User: How can a nanobody grip a site that mixes greasy methionines and aromatic rings with charged side chains and exposed backbone? The target is GrpE from Eubacteriales.

Target sequence: MDIRGIWKIKELRMPTPEGEKVFTPDNIPDKEEFDDIARMMQCTTEFAEDGVLNTLLFVPEEMREQAKAQGAVIRDDGYAVVDSTKWKEENGKFYYDTKTEGEVFGEKIDPFAEISVTTDGYLVYGYGTILLERA

Starting nanobody: QVQLVESGGGLVQAGGSLRLSCAASGYTYGIIIVGWFRQAPGKEREGVAAMYLLDGSTLYADSVKGRFTISRDKGKNTVYLQMDSLKPEDTATYYCAAVILSPIPTGFDQWGQGTQVTVSS

Here is the predicted structure of the unmutated complex.
Amino acid sequence: MDIRGIWKIKELRMPTPEGEKVFTPDNIPDKEEFDDIARMMQCTTEFAEDGVLNTLLFVPEEMREQAKAQGAVIRDDGYAVVDSTKWKEENGKFYYDTKTEGEVFGEKIDPFAEISVTTDGYLVYGYGTILLERA
Amino acid sequence: QVQLVESGGGLVQAGGSLRLSCAASGYTYGIIIVGWFRQAPGKEREGVAAMYLLDGSTLYADSVKGRFTISRDKGKNTVYLQMDSLKPEDTATYYCAAVILSPIPTGFDQWGQGTQVTVSS
């Protein structure tokens, strides 16, 4: 499967003290403690051809002049890159660079973590917490 | 932001036990992995134990397997490190650290201030 392209968050599976909770873009409580989750849901994920994984935020056309004045770099497609890392395919499996450095548990860490593809064509990554669907 | 505060350190005789606590506050819904690390003077920081909060799975350094146990109380934002059969070489500053959910979750990027554990012979 080719995972290149733009993906949006379908579900977040969160390990809360009350147990696992599943958030979608439509069920986020209107409370301050969930504002960071709500903002995360506005981002999309891009797997680019050059092995770059981008977090993107779409900037509506009417907002672009103000965003640029505040230092944003906006691509021709209207997306700003707000974070990035590397991704790769090896032996039919996909991985992203967690940027984890050094030694943990007495061994050198492989900084690349697996991205799984579901039978329905969704992606799962972020240690099982993030489910993506094509945008 | 997430804030992590360790407690439960102290002085203990070899063969004794201590229980460390890591209390989390702030954006606690974003915590997906909690780990315990330690650093002795003149040494590099090393990972001791970690827990993946989604499925409860755990990892331990070989040097502490069978002696240390990471655990979590249900209903609380507190993770524990039970340390049994302590040895002088366990003397270190112990840190709680967390992997925080983001659009690109990376390594442990939130750290507590640390708590001192001293094991006398």

Reply: It has to cover the nonpolar patches without leaving buried polar groups unpartnered. The structures and outcomes here are computed, so any effect on binding is a plausible guess and not a measurement. Numbering runs sequentially along each chain, with no antibody scheme. Swaps are always in the binder, and each design is compared with the baseline, the best so far.

User: What do Y29R, A50V and T106S do together?

Reply: The design is about level with the start by the score, so the baseline stays. In CDR1, Arg29 gives up tyrosine's packing on target Thr16, Glu33 and Phe34 for a salt bridge to Asp36 and a hydrogen bond to the Glu33 backbone. Val50 and Ser106 only graze the target, so gains and losses may cancel.

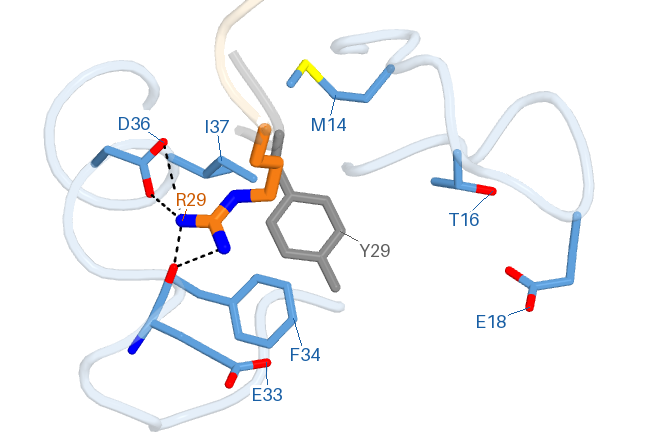
Y29R near target Glu33, Phe34 and Asp36, with the old side chain gray, the new one orange and target residues blue. Only one of the repeated predictions is pictured each time, with dashes for its possible hydrogen bonds; a bond that most other predictions lack is treated as absent in the text.

User: And Y29F, I104Y and G107Q?

Reply: That design is far inferior by the score, with no reliable pose. In the baseline's CDR3, Ile104 nestles against target Leu53, Thr85 and Tyr96, while Gly107 pairs backbones with Thr98. Larger residues may not fit there, but no swap can be singled out.

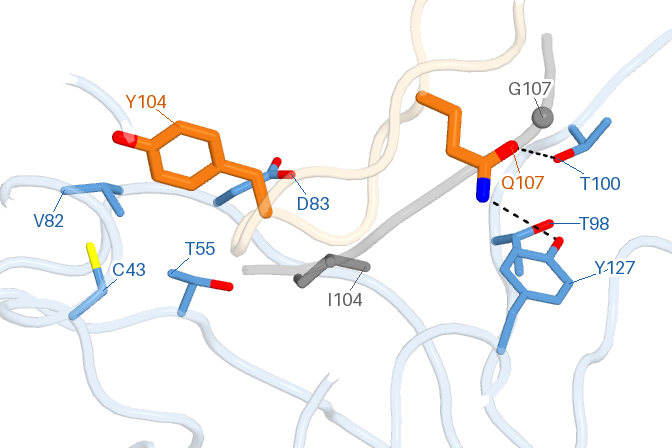
I104Y and G107Q near target Thr55, Asp83 and Thr98.

User: What about A50V with L101F?

Reply: By the score, the pair is inferior. Val50 still meets target Phe105, and Phe101 keeps leucine's contacts with target Leu12, Met14, Met40 and Ile130, adding Thr129. However, binder Tyr29 loses target Glu33 and binder Tyr27 loses Ile37, so the added bulk may displace CDR1.

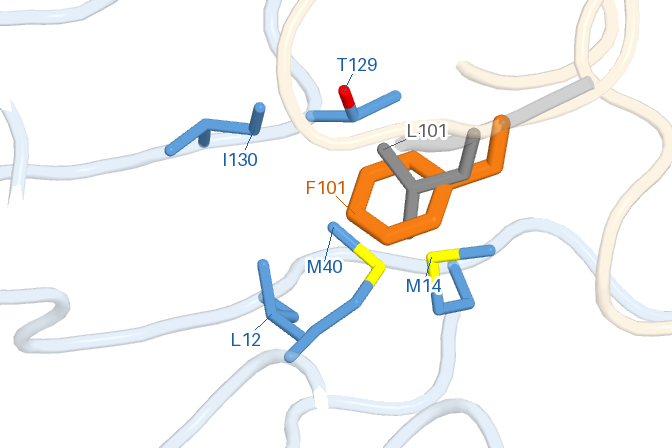
L101F among target Leu12, Met14, Met40, Thr129 and Ile130.

User: How does Y27W fare?

Reply: It is superior by the score and becomes the baseline. Trp27 lies on target Asp36 and Ile37, as tyrosine does, while binder Tyr29 loses its hydrogen bond to Glu33. The broader ring may cover this helix better, though the contacts alone don't explain the gain.

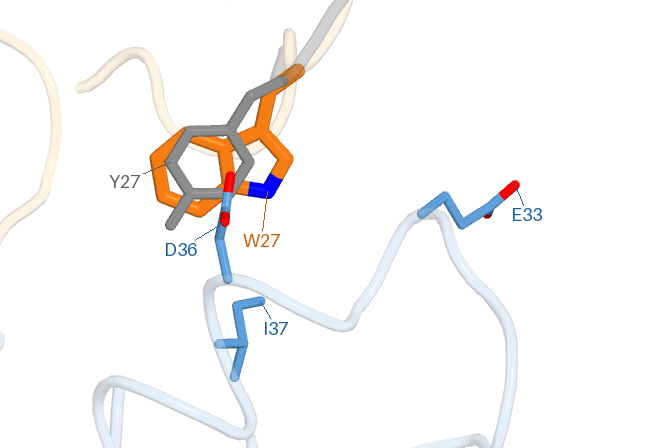
Y27W beside target Asp36 and Ile37.

User: Then Y29S?

Reply: This design is superior by the score, and the swap carries forward. Instead of a ring resting on target Phe34 and Ile37, Ser29 offers a hydrogen bond to Asp36. Binder Trp27 moves to target Met14, Thr16 and Pro17, suggesting that the small side chain lets CDR1 resettle.

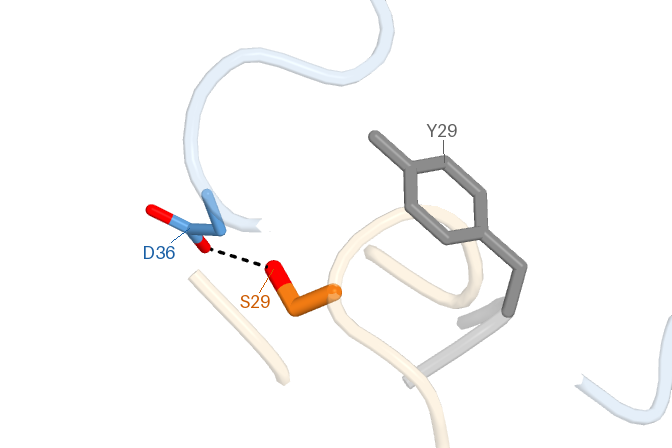
Y29S by target Asp36, with the old binder laid onto the new pose.

User: What does L53M change?

Reply: The score is essentially unchanged, and so is the baseline. Leucine and methionine at this CDR2 position both rest on target Pro15, which seems to accept either nonpolar chain.

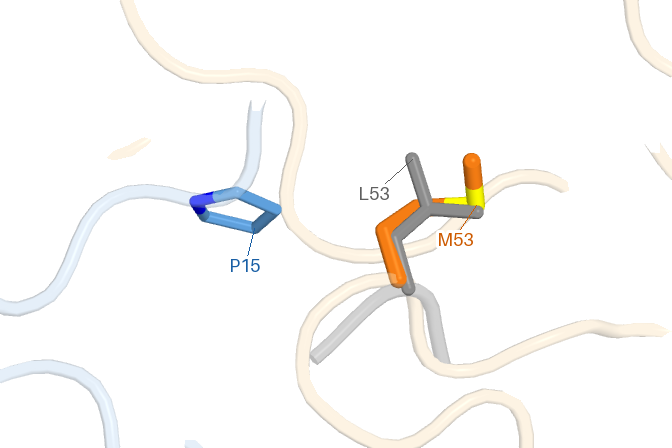
L53M against target Pro15.

User: Suppose L53M comes with I33F and V99I?

Reply: The trio is superior by the score, and all three enter the baseline. Phe33 takes over isoleucine's contact with target Tyr127, and Ile99 reaches that ring where valine has no steady contact. Binder Tyr52 also gains a hydrogen bond to its backbone. Since L53M alone is neutral, enclosing Tyr127 probably matters more.

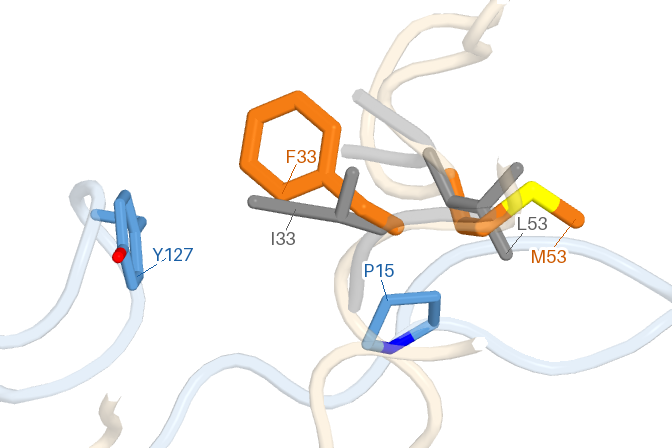
I33F and L53M with target Tyr127 and Pro15.

User: How about F33L, L54P and G107R?

Reply: The result is far inferior by the score, and the binder has no dependable placement. Proline may distort CDR2 where Leu54 covers target Arg13, Pro15 and Glu20. Arginine may crowd the backbone pairing with target Thr98, and leucine removes a ring from beside Tyr127. Their shares are unknown.

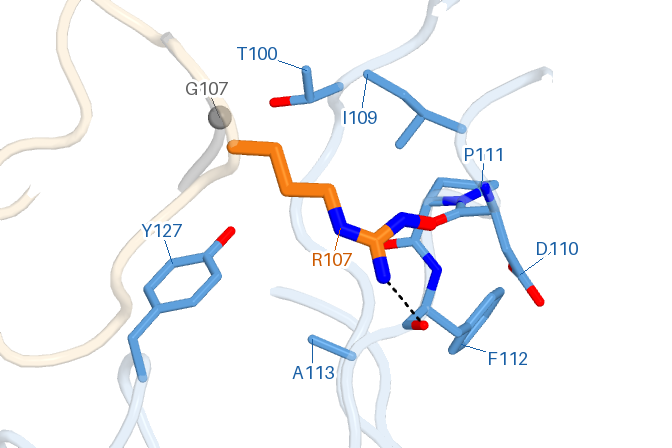
G107R near target Thr100, Phe112 and Tyr127.

User: And I32Y, M53I and S102F?

Reply: These are far inferior by the score, with an uncertain pose. In the baseline, Ile32 touches target Tyr127 and Thr129, Met53 touches Pro15, and Ser102 skims Met40 and Ile130. Two new rings could overfill the space, though that is conjecture.

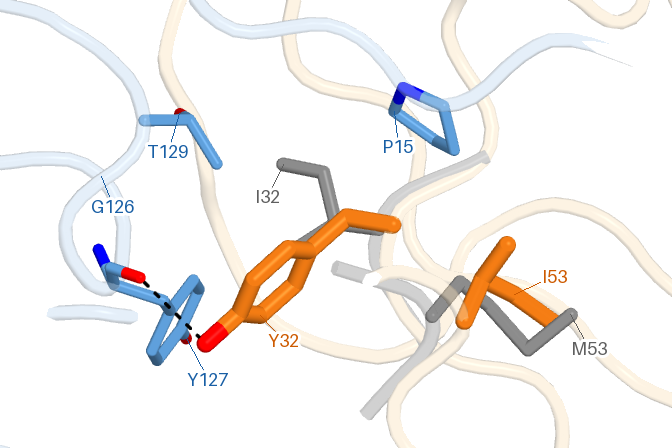
I32Y and M53I near target Pro15, Tyr127 and Thr129.

User: What happens with Y52Q?

Reply: It proves inferior by the score. Gln52 keeps the hydrogen bond to the target's Tyr127 backbone, but binder Pro105 loses target Tyr125, and binder Asp62 nears the like-charged target Glu107. The bond alone seems insufficient, and tyrosine's rigid ring may help position the binder.

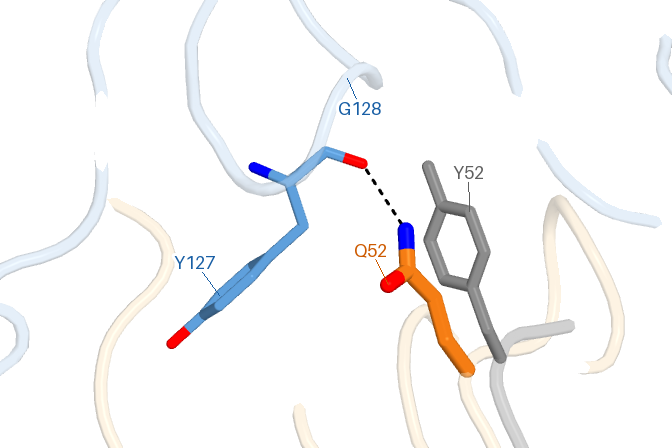
Y52Q beside target Tyr127 and Gly128.

User: What about L59I and T106Y?

Reply: Superior by the score, this design becomes the baseline. Ile59 meets target Phe105 just as leucine does. Where threonine touches only target Thr98, Tyr106 also lies against Asp83, Thr85 and Lys99, and hydrogen-bonds to Asp83 and the Ser84 backbone. Its own backbone bonds to Tyr127. This network plausibly outweighs the contacts binder Trp27 loses, although neither swap is tested alone.

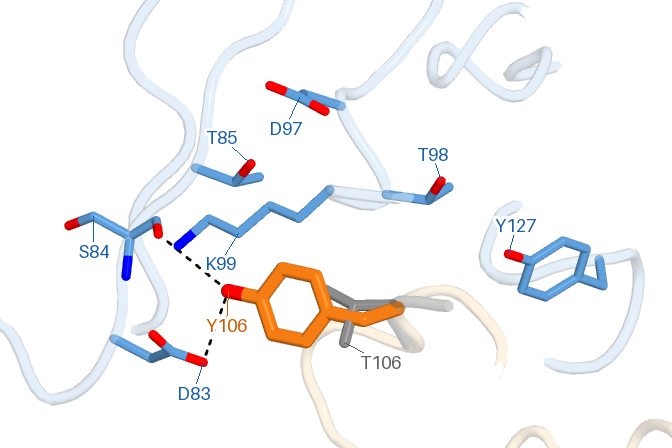
T106Y among target Asp83, Ser84, Thr85, Thr98 and Lys99.

User: And Y52E?

Reply: By the score it is far inferior. Glu52 loses the hydrogen bond and hardly reaches target Tyr127. A carboxylate cannot donate to a backbone carbonyl, and an unpartnered charge is likely costly here.

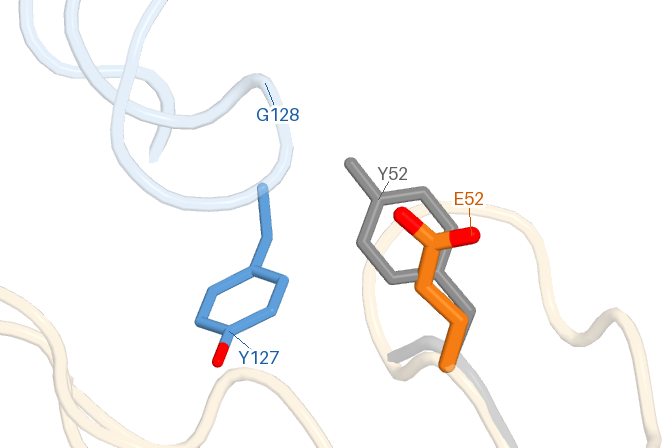
Y52E near target Tyr127 and Gly128.

User: What does G107V do?

Reply: The design is far inferior by the score. Val107 touches target Thr98 and Thr100, but its backbone bond goes to Thr100 in place of Thr98, and binder Tyr106 loses its bond to Tyr127. A side chain here apparently pushes the loop out of register.

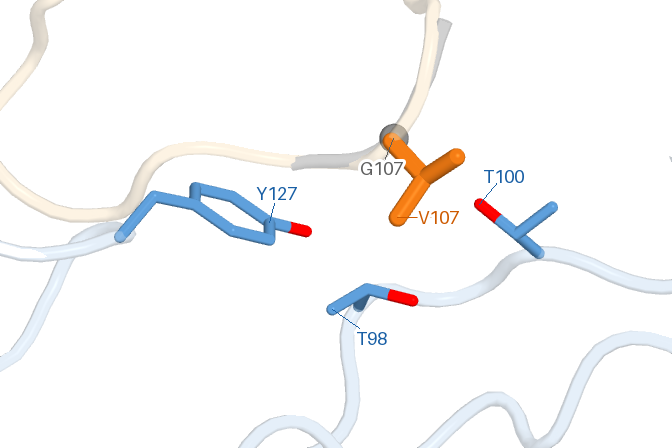
G107V with target Thr98, Thr100 and Tyr127.

User: And Y52N?

Reply: Asparagine is inferior by the score. It holds no steady target contact, presumably being too short to reach the Tyr127 backbone as tyrosine does.

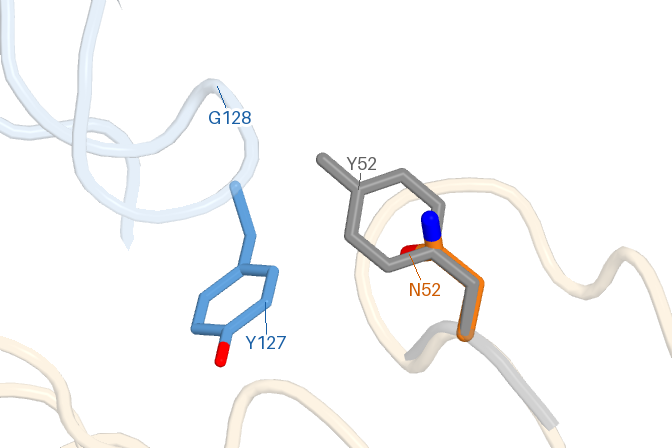
Y52N near target Tyr127 and Gly128.

User: What of L101F with P105W?

Reply: Together they are far inferior by the score, and no trustworthy pose emerges. The baseline's Pro105 fits against target Tyr125, Gly126, Tyr127 and Ile130, with a backbone bond to Tyr96. Tryptophan may wreck that fit, though L101F also appears in an earlier inferior design.

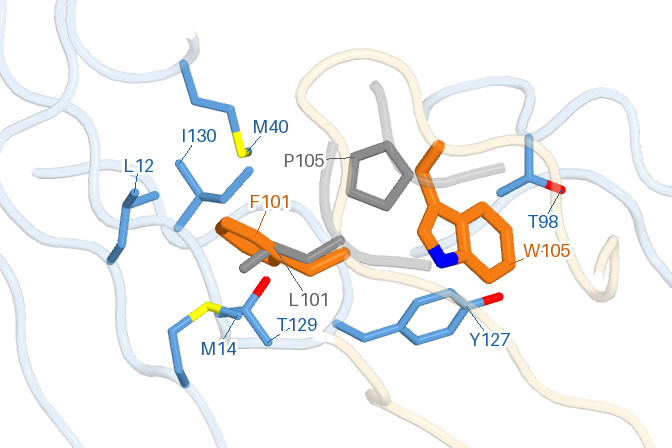
L101F and P105W near target Met14, Met40, Tyr127 and Ile130.

User: How do W27F, Y52F and Y106R fare?

Reply: They come out far inferior by the score. Phe27 gains packing on target Met14 and Ile37, but Phe52 lacks the hydroxyl that bonds to Tyr127. Arg106 trades tyrosine's network for a salt bridge to target Asp83, while approaching the positive Lys99. Binder Gly75 and Asn77 also lose target Pro17, so several losses may contribute.

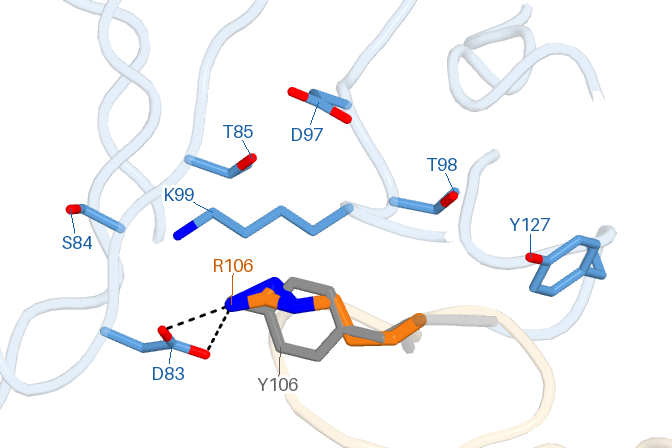
Y106R between target Asp83 and Lys99.

User: What about F33W and S102T?

Reply: The design roughly ties by the score, and neither swap is kept. Trp33 rests on target Tyr127 like phenylalanine, and Thr102, like serine, only brushes Met40 and Ile130. Both positions seem to tolerate these modest enlargements.

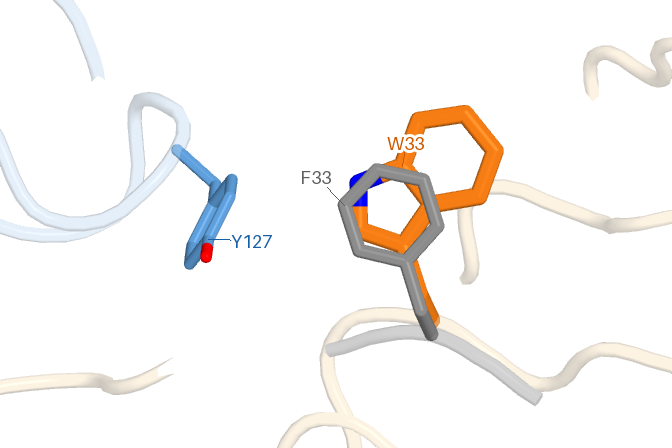
F33W against target Tyr127.

User: And L54I with Y106E?

Reply: This pair is inferior by the score. Ile54 keeps target Arg13 and Pro15 but loses Glu20 and Thr129. Glu106 mirrors arginine, forming a salt bridge with target Lys99 while approaching the negative Asp83. Either charge seems to meet a repelling neighbour, though neither is tested alone.

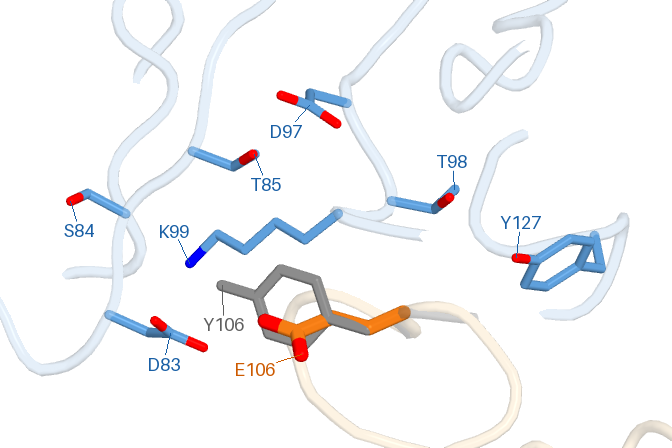
Y106E between target Asp83 and Lys99.

User: Which design is best overall?

Reply: The one carrying Y27W, Y29S, I33F, L53M, V99I, L59I and T106Y. It is far superior to the start by the score, with a confidently predicted interface.

Its sequence: QVQLVESGGGLVQAGGSLRLSCAASGWTSGIIFVGWFRQAPGKEREGVAAMYMLDGSTIYADSVKGRFTISRDKGKNTVYLQMDSLKPEDTATYYCAAIILSPIPYGFDQWGQGTQVTVSS

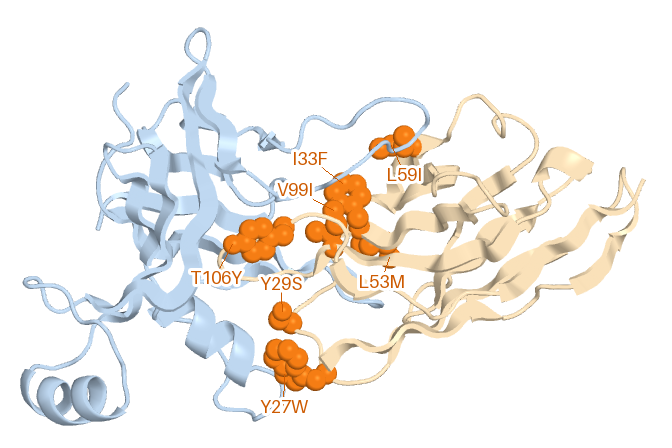
The final complex, with the target pale blue, the binder pale orange and side chains that differ from the start as orange spheres.

User: So what does this target want from a binder?

Reply: The predictions favor surrounding target Tyr127 with nonpolar binder side chains: isoleucines at 32 and 99 and an aromatic ring at 33, with Tyr52 bonding to its backbone. In CDR3, they favor keeping Leu101, Pro103, Ile104 and Pro105 on the hydrophobic surface, a neutral Tyr106 between target Asp83 and Lys99, and Gly107 for backbone pairing.

Nonpolar residues at binder 53 and 54 cover target Pro15, while binder Phe37, Ala50, Ile59 and Ala61 cover target Val104 and Phe105. Trp27 and a small Ser29 help along the way, though neither holds a firm final contact.

The predictions argue most clearly against replacing Tyr52 or Gly107. From combined swaps, they also caution against a charge at 106 and bulky rings at 101, 102, 104 or 105.